Researcher: The target is thiamin phosphate synthase from Gammaproteobacteria, with this sequence: MKLSINCLAYRLSKRVCCICLLLHTSASLTLNENCDPTVRADMERHFLKTVPDNAAYEHDYEGADDMPSHIKSSVLGVSLLLPVRQGRLQLGTWQGIWLGEHRIHGGPRKIIATLQGE

The starting minibinder is: ERWELEIEIRPDDDERSMFDVLFFAVTKALSSSSRDGSFSIRWRDDDGNRYLAEARVRSLEDEPRR

Predicted starting complex, target first:
Amino acid sequence: MKLSINCLAYRLSKRVCCICLLLHTSASLTLNENCDPTVRADMERHFLKTVPDNAAYEHDYEGADDMPSHIKSSVLGVSLLLPVRQGRLQLGTWQGIWLGEHRIHGGPRKIIATLQGE
Amino acid sequence: ERWELEIEIRPDDDERSMFDVLFFAVTKALSSSSRDGSFSIRWRDDDGNRYLAEARVRSLEDEPRR
């Protein structure tokens, strides 16, 4: 038991970085609490209030939700740098990776993730 | 060791939402016996929306370095 675990832990204990990029300007990639769905509901309510569809945006050719989605994309971010150890993302107990979809009819979303380590 | 994952997520419903989806794709790539290949993951969120993530995994160890 201990010898088997130590072999895996030594090989998998090397530091690996996971670099993720969301290839869009109207969606987001961030970390937040993933255990209580009310956190997601409260965050959505917050952004509907602070980045409303009905504000006076000059960029308005692509629908009411387009400029709000660009704002949310930049505010929440589109990239993550995550440590990996023992083949696992080193997230805190309550952290999840949030893909934020900020468009109605946003379509498929693409993420590139690169893992590199010794 | 380097891997690259290209992950495409397609929701069945077109609505604004926040999801926890990337963890499955990365975990599956790390547990795969093959560093090259394609796989898909299907799941439902707490609201019942269905998702398909398609990932292409590529090992970068075979490329020359400069």
């Amino acid at each position: 038991m201990k010898l088997s675990i130590n072999c895996l832990a030594y090989r998998l204990s090397k530091r690996v970085c996971c670099i993720c990029l969301l290839l869009h300007t109207s969606a987001s990639l961030t970390l937040n609490e993933n255990c209580d769905p009310t956190v997601r509901a409260d965050m959505e309510r917050h952004f509907l209030k602070t980045v409303p569809d009905n504000a006076a945006y000059e960029h308005d050719y692509e629908g009411a939700d387009d400029m709000p989605s660009h704002i949310k994309s930049s505010v929440l971010g589109v990239s993550l740098l995550l440590p990996v150890r023992q083949g696992r993302l080193q997230l805190g107990t309550w952290q999840g990776i949030w893909l934020g979809e900020h468009r109605i009819h946003g379509g498929p979303r693409k993420i590139i993730a690169t893992l590199q380590g010794e | 060791e380097r891997w690259e994952l290209e992950i495409e997520i397609r929701p069945d419903d077109d609505e604004r939402s926040m999801f926890d989806v990337l963890f499955f794709a990365v975990t599956k790539a790390l547990s795969s016996s093959s560093r090259d290949g394609s796989f898909s993951i299907r799941w439902r969120d707490d609201d019942g929306n269905r998702y398909l993530a398609e990932a292409r995994v590529r090992s970068l160890e075979d490329e020359p370095r400069r």

Modeller: Every structure and outcome discussed here is computed, not measured.

Researcher: What happens with I7T in the binder's first strand and L30Y in its helix?

Modeller: The pair is predicted to be very damaging. I7 makes a backbone hydrogen bond with target I111, and L30 lies against target G87 and L115. The variant has no reliable bound arrangement. Tyrosine may be too bulky, or threonine too polar, but their effects cannot be separated.

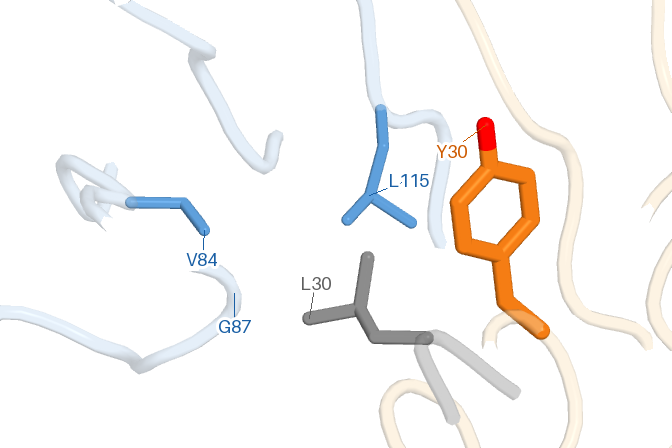
L30Y is overlaid on the earlier pose near target V84, G87 and L115, with the old side chain gray, the new one orange and target residues blue. Here and below, any dashes link polar atoms that lie close in one sampled model; the text counts only contacts that most of the models share.

Researcher: What about I9P, D20L and V26T?

Modeller: Predicted affinity decreases sharply, and the binder cannot be placed with confidence. In the reference, I9 touches target L99 and pairs with the backbone of target R109, while D20 hydrogen-bonds to target N34. V26 only grazes the target. Proline lacks an amide hydrogen and could disrupt the strand pairing, though the other mutations may contribute.

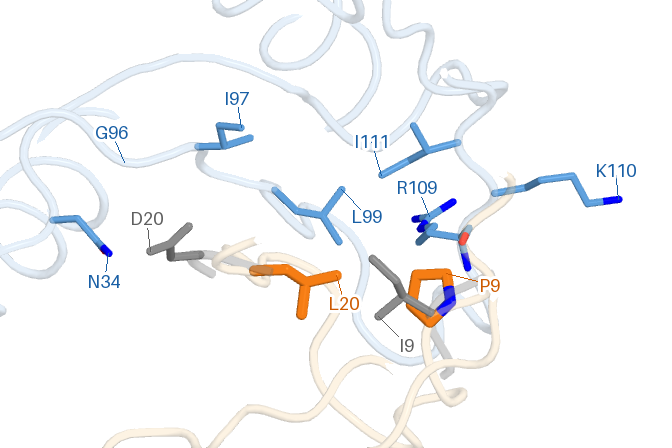
D20L and I9P are overlaid on the earlier pose near target N34, I97, L99 and R109.

Researcher: How do two loop mutations, D14P and M18G, fare?

Modeller: They are predicted to be beneficial, and this variant becomes the reference. Where D14 hydrogen-bonds to target H105, proline rests against it and forms a backbone-to-backbone bond. Position 18 trades packing on target W98 for a backbone bond with target E101, and binder S17 gains a hydrogen bond to target E44. Rigid proline and flexible glycine may together let the loop follow the surface more closely.

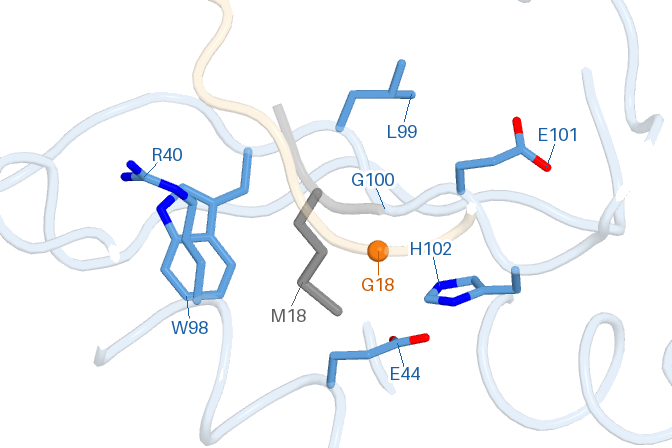
M18G is shown with target W98, G100, E101 and H102.

Researcher: And F23R alone, in the helix?

Modeller: It is predicted to strengthen binding and is carried forward. Neither side chain holds a steady target contact at this stage, so direct contacts do not explain the gain. Farther along the helix, binder S31 gains packing against target V84 and a hydrogen bond to the backbone of target G87, suggesting that the helix settles differently.

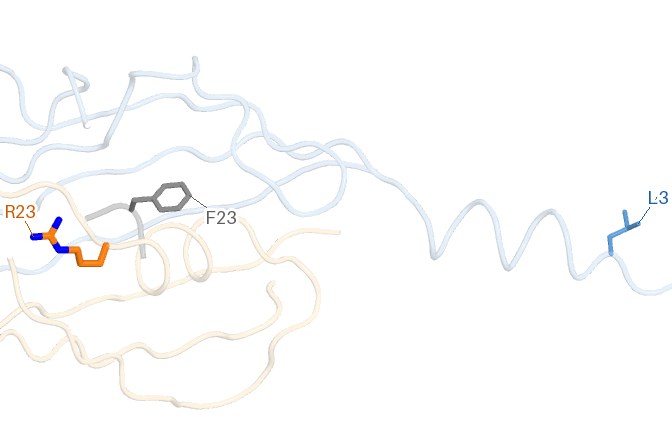
F23R is shown with target L3.

Researcher: What does S31E do in the same helix?

Modeller: That variant is far inferior by the score. Serine fits against target V84, R88 and L89 and bonds to G87, whereas glutamate only brushes target K2 and L3. The binder shifts, losing loop contacts with target H105, I104 and E44. In this sequence context, a longer, charged side chain seems unable to take over serine's niche.

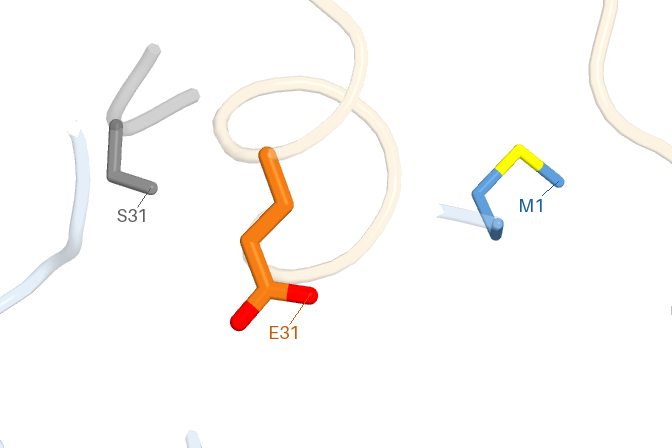
S31E is shown near target M1, with the old binder overlaid on the new pose.

Researcher: How about W3V in the first strand with P14V in the loop?

Modeller: Together they are predicted to be strongly deleterious, with no dependable pose. W3 and P14 each provide packing and a backbone bond, to target L115 and H105 respectively. Valine offers neither tryptophan's broad surface nor proline's constraint on the backbone, and either loss could matter.

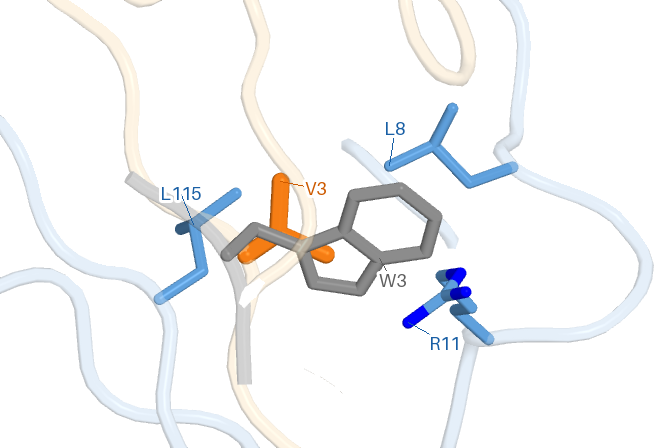
W3V is shown with target L8, R11 and L115.

Researcher: What follows from V21A in the second strand and R35M in a loop?

Modeller: They are predicted to weaken binding greatly, and no credible complex emerges. V21 nestles among target N34, R40, G96 and W98, while R35 has no lasting contact. Trimming valine to alanine is therefore the likelier cause, although it is not tested alone.

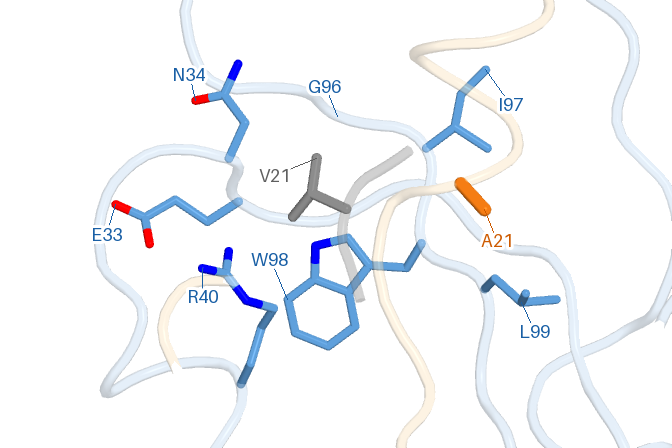
V21A is overlaid on the earlier pose among target N34, R40, G96 and W98.

Researcher: And E15K with D20G?

Modeller: Predicted affinity decreases steeply. E15 lies against target I104 and H105, whereas lysine meets target E101 in a shifted pose, and binder P14 loses its backbone bond. G20 retains the backbone bond that D20 now makes with target L99. The charge reversal may displace the loop, or glycine may loosen the second strand.

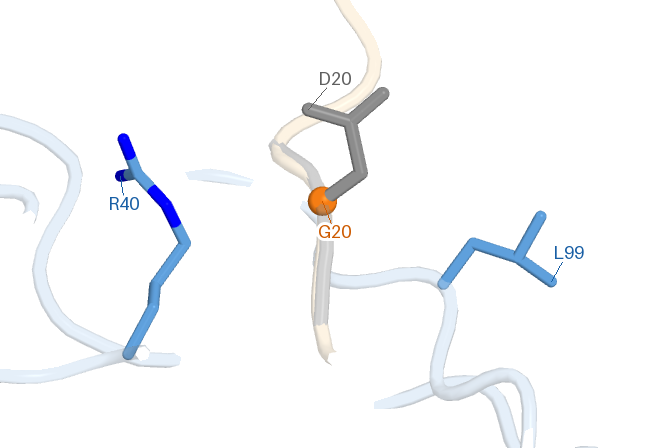
D20G is shown with target R40 and L99.

Researcher: What about two aromatic exchanges, W3F and F19Y?

Modeller: This combination is predicted to be highly damaging. F3 preserves tryptophan's contacts with target L115. F19, however, now occupies a pocket formed by target R40, M43, E44, L76, W98, G100 and H102, and tyrosine ends up outside it as the binder moves. That points to position 19, where the added hydroxyl may be hard to bury, without clearing W3F.

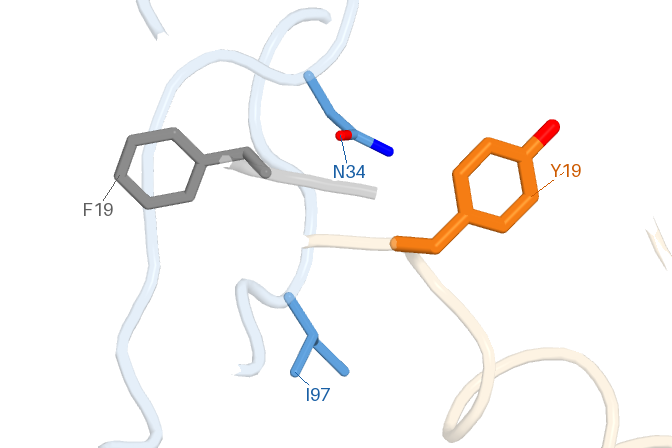
F19Y is shown near target N34 and I97, with the old binder overlaid on the new pose.

Researcher: How does L22A, just before the helix, do with T27Q inside it?

Modeller: It is inferior to the reference by the score. Alanine keeps the backbone bond to target I97 but gives up leucine's packing on target I97 and L99. Position 27 exchanges packing on target L89 for hydrogen bonds to the backbone of G87 and L89, and the pose changes. The new polar contacts apparently do not repay the lost hydrophobic ones.

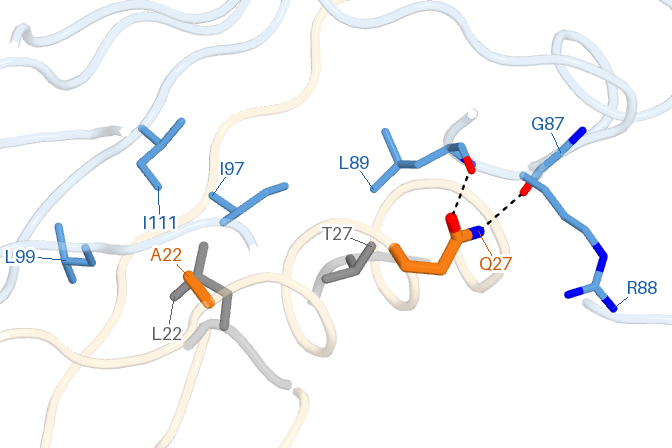
L22A and T27Q are shown with target G87, L89, I97 and L99.

Researcher: What if D20A, L22I and S31E come together?

Modeller: Predicted affinity increases, and all three enter the reference. A20 and I22 keep their backbone bonds to target L99 and I97, and isoleucine covers both side chains as leucine does. E31 loses serine's contacts, but binder R23 now reaches target L91 and the backbone of G92, and binder R2 meets target T114. Since S31E alone is predicted to be very damaging, its effect evidently depends on its companions, which may seat the helix differently.

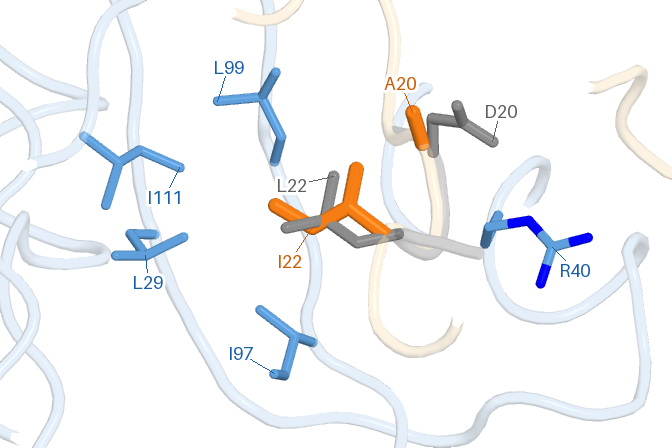
L22I and D20A are shown with target R40, I97, L99 and I111.

Researcher: What is the effect of E4K and R23Y?

Modeller: A large one: they are predicted to weaken binding. R23 lies along target L91, G96 and I97 and hydrogen-bonds to the backbone of G92 and Q95. Tyrosine instead touches target S4 in an altered pose, while position 4 moves from target T114 to I112. Arginine's reach and multiple hydrogen-bond donors may be hard to replace, though the charge reversal at position 4 could also count.

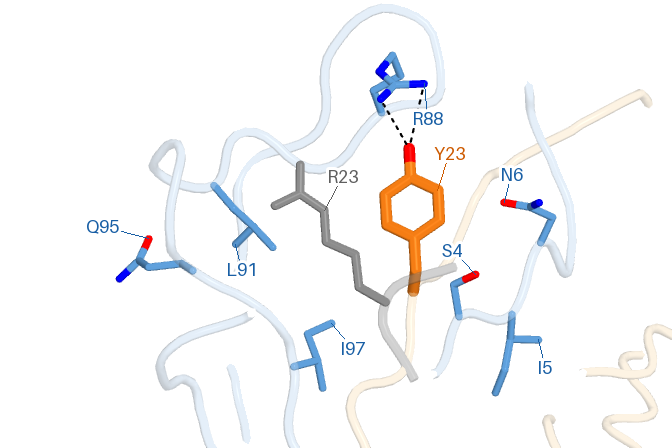
R23Y is shown with target S4, L91, Q95 and I97.

Researcher: And E1Q with I9D, both in the first strand?

Modeller: These are predicted to be severely deleterious, leaving no trustworthy pose. E1 bonds to target G117 through its backbone, which glutamine could also do. I9 packs against target L99, so placing a charge beside that hydrophobic side chain is the more plausible problem.

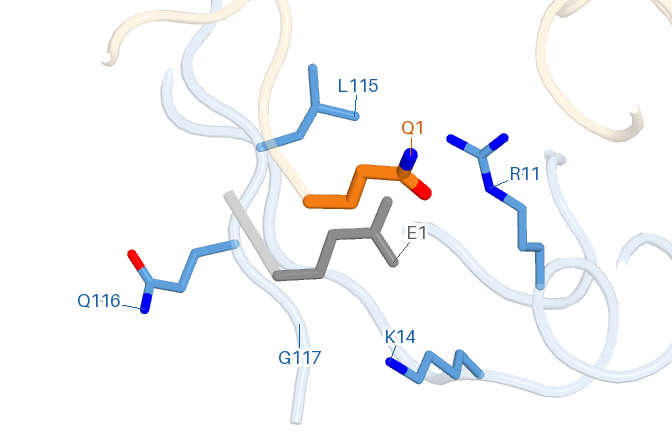
E1Q is overlaid on the earlier pose near target R11, Q116 and G117.

Researcher: How do E4W and S17Y compare with the reference?

Modeller: By the score, the variant is far inferior, and its placement is uncertain. In the reference, E4 rests on target T114 and S17 hydrogen-bonds to target E44. Both mutations introduce large rings, and tyrosine might crowd the loop, but no reliable new contacts are available to confirm this.

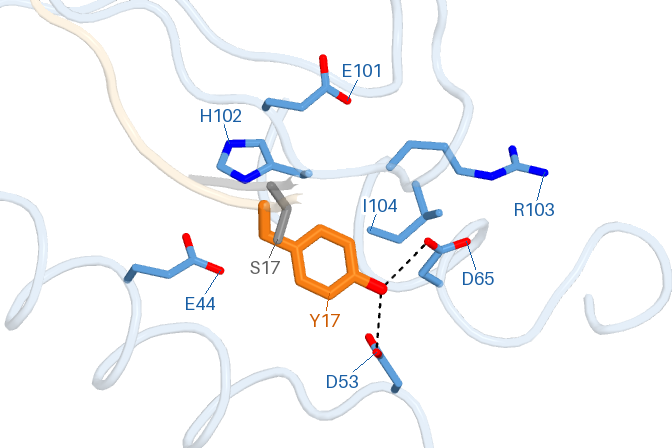
S17Y is shown with target E44, H102, R103 and I104.

Researcher: What about L5W, F19H and R23Y?

Modeller: Predicted affinity decreases. W5 keeps its backbone bond to target A113 and adds packing on L115. Histidine hydrogen-bonds to target E44 and H102 but loses phenylalanine's contacts with M43, L76 and W98. Y23 leaves arginine's site for target N34 and R40, and the shifted loop loses contacts with target H105. Polar bonds may be a poor substitute for filling the pocket, although the three effects are entangled.

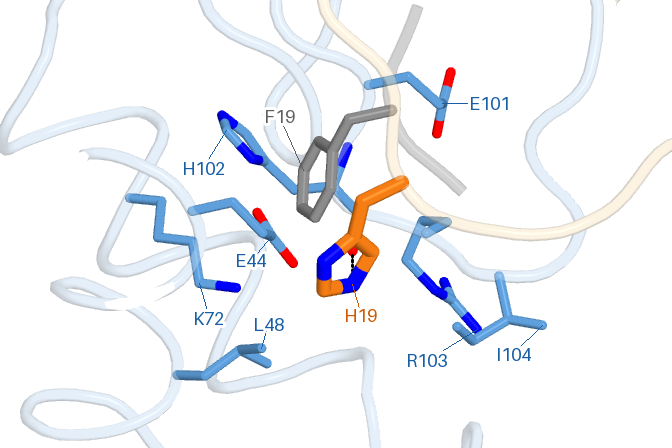
F19H is shown near target E44 and H102, with the old binder overlaid on the new pose.

Researcher: What happens when E6L and D46S remove two acidic side chains?

Modeller: The change is predicted to be neutral, and the reference stays. L6 loses the salt bridge to target K110 but still touches I112. S46 remains against target P37 and replaces a salt bridge to target R40 with a hydrogen bond. Neither charge pair appears essential when these other contacts remain.

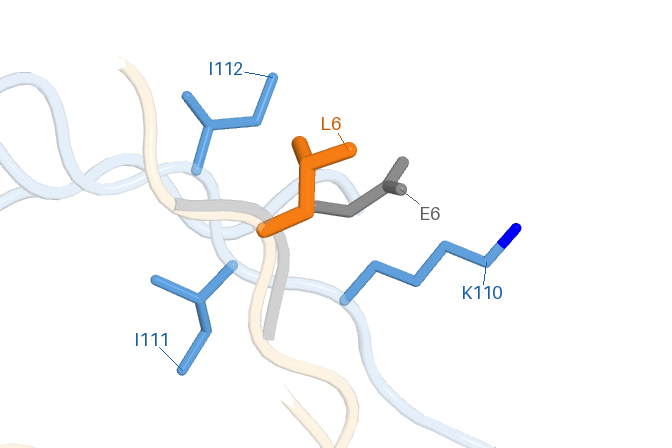
E6L is shown with target K110, I111 and I112.

Researcher: And L5Q, R23F and S34A?

Modeller: That set is predicted to be deleterious. Q5 preserves the backbone bond to target A113, and position 34 scarcely meets the target in either form. F23 lies against target L89 and L91 but cannot make arginine's hydrogen bonds to G92 and Q95. This agrees with the earlier preference for arginine over phenylalanine, though L5Q may have its own cost.

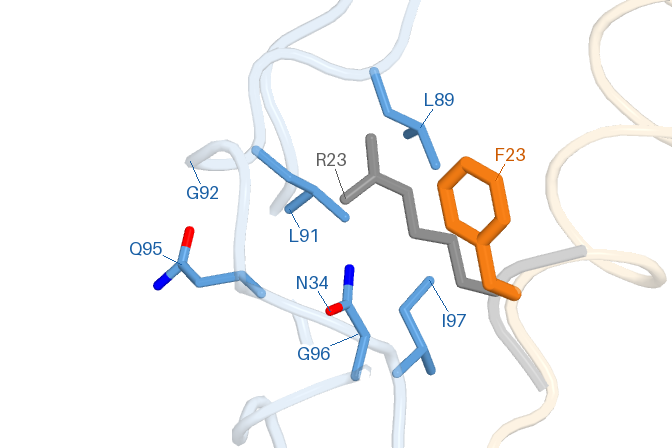
R23F is shown with target L89, L91, G92 and Q95.

Researcher: How does W3Y do alongside the loop mutation S33I?

Modeller: The pair is predicted to be advantageous and joins the reference. Tyrosine maintains tryptophan's backbone bond and packing with target L115. S33 has no steady contact, and isoleucine only skims target Y10. Binder S17 even loses its bond to target E44, so the contacts leave the gain unexplained.

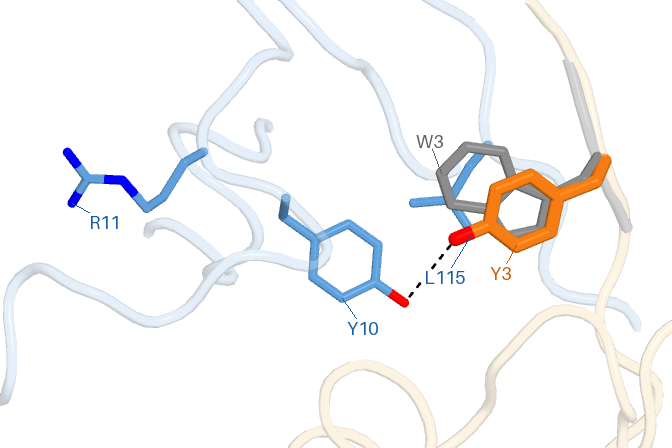
W3Y is shown with target Y10, R11 and L115.

Researcher: What about E4S, F19A and L30V?

Modeller: They are predicted to weaken binding drastically, with no convincing bound pose. All three shorten interface side chains: E4 on target T114, F19 in the pocket by target M43, L76 and W98, and L30 on target L89 and L115. Emptying the pocket is a likely contributor, but it is not isolated.

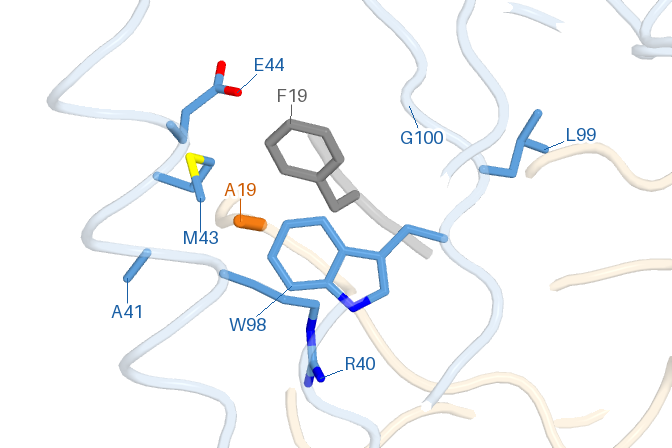
F19A is overlaid on the earlier pose among target R40, M43, E44 and W98.

Researcher: Which design is best overall?

Modeller: The one carrying W3Y, D14P, M18G, D20A, L22I, F23R, S31E and S33I. It is far superior to the start by the score, and its interface is confidently predicted. Its sequence is: ERYELEIEIRPDDPERSGFAVIRFAVTKALESISRDGSFSIRWRDDDGNRYLAEARVRSLEDEPRR

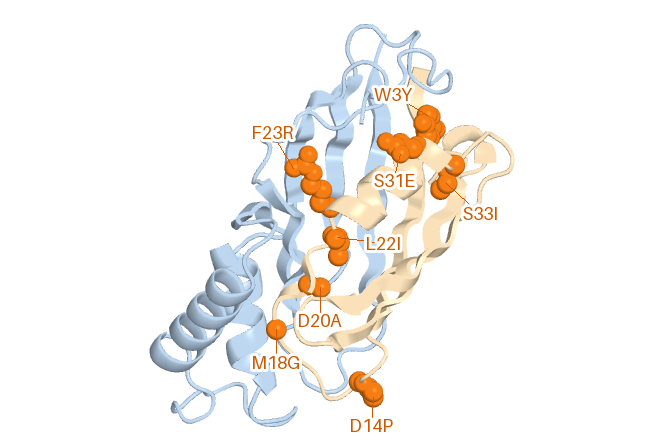
The whole final complex shows the target in pale blue and the binder in pale orange, with side chains that differ from the start as orange spheres.

Researcher: What does this target want from a binder?

Modeller: The predictions favor backbone pairing along two target strands. Binder positions 1, 3, 5, 7 and 9 pair with the target stretch from G117 back to R109, and positions 18, 20 and 22 pair with target E101, L99 and I97. In the connecting binder loop, P14 and G18 are favored together, with P14 and E15 against target H105.

Among side chains, they favor phenylalanine at 19 in the pocket by target M43, L76 and W98, valine at 21 against target N34 and R40, and sizeable aliphatic residues at 9, 22 and 30 over target L99, I97, L89 and L115. Position 3 suits an aromatic ring, tyrosine in the best design. Arginine at 23 combines packing with hydrogen bonds to the target backbone. The salt bridges from binder positions 6 and 46 look replaceable.

The predictions argue against proline or charge at 9, a smaller or more polar residue at 19, alanine at 21 or 22, and an aromatic ring at 23. Most of these warnings come from combined mutations and remain inferences, and S31E shows that a mutation's predicted effect can depend on the sequence around it.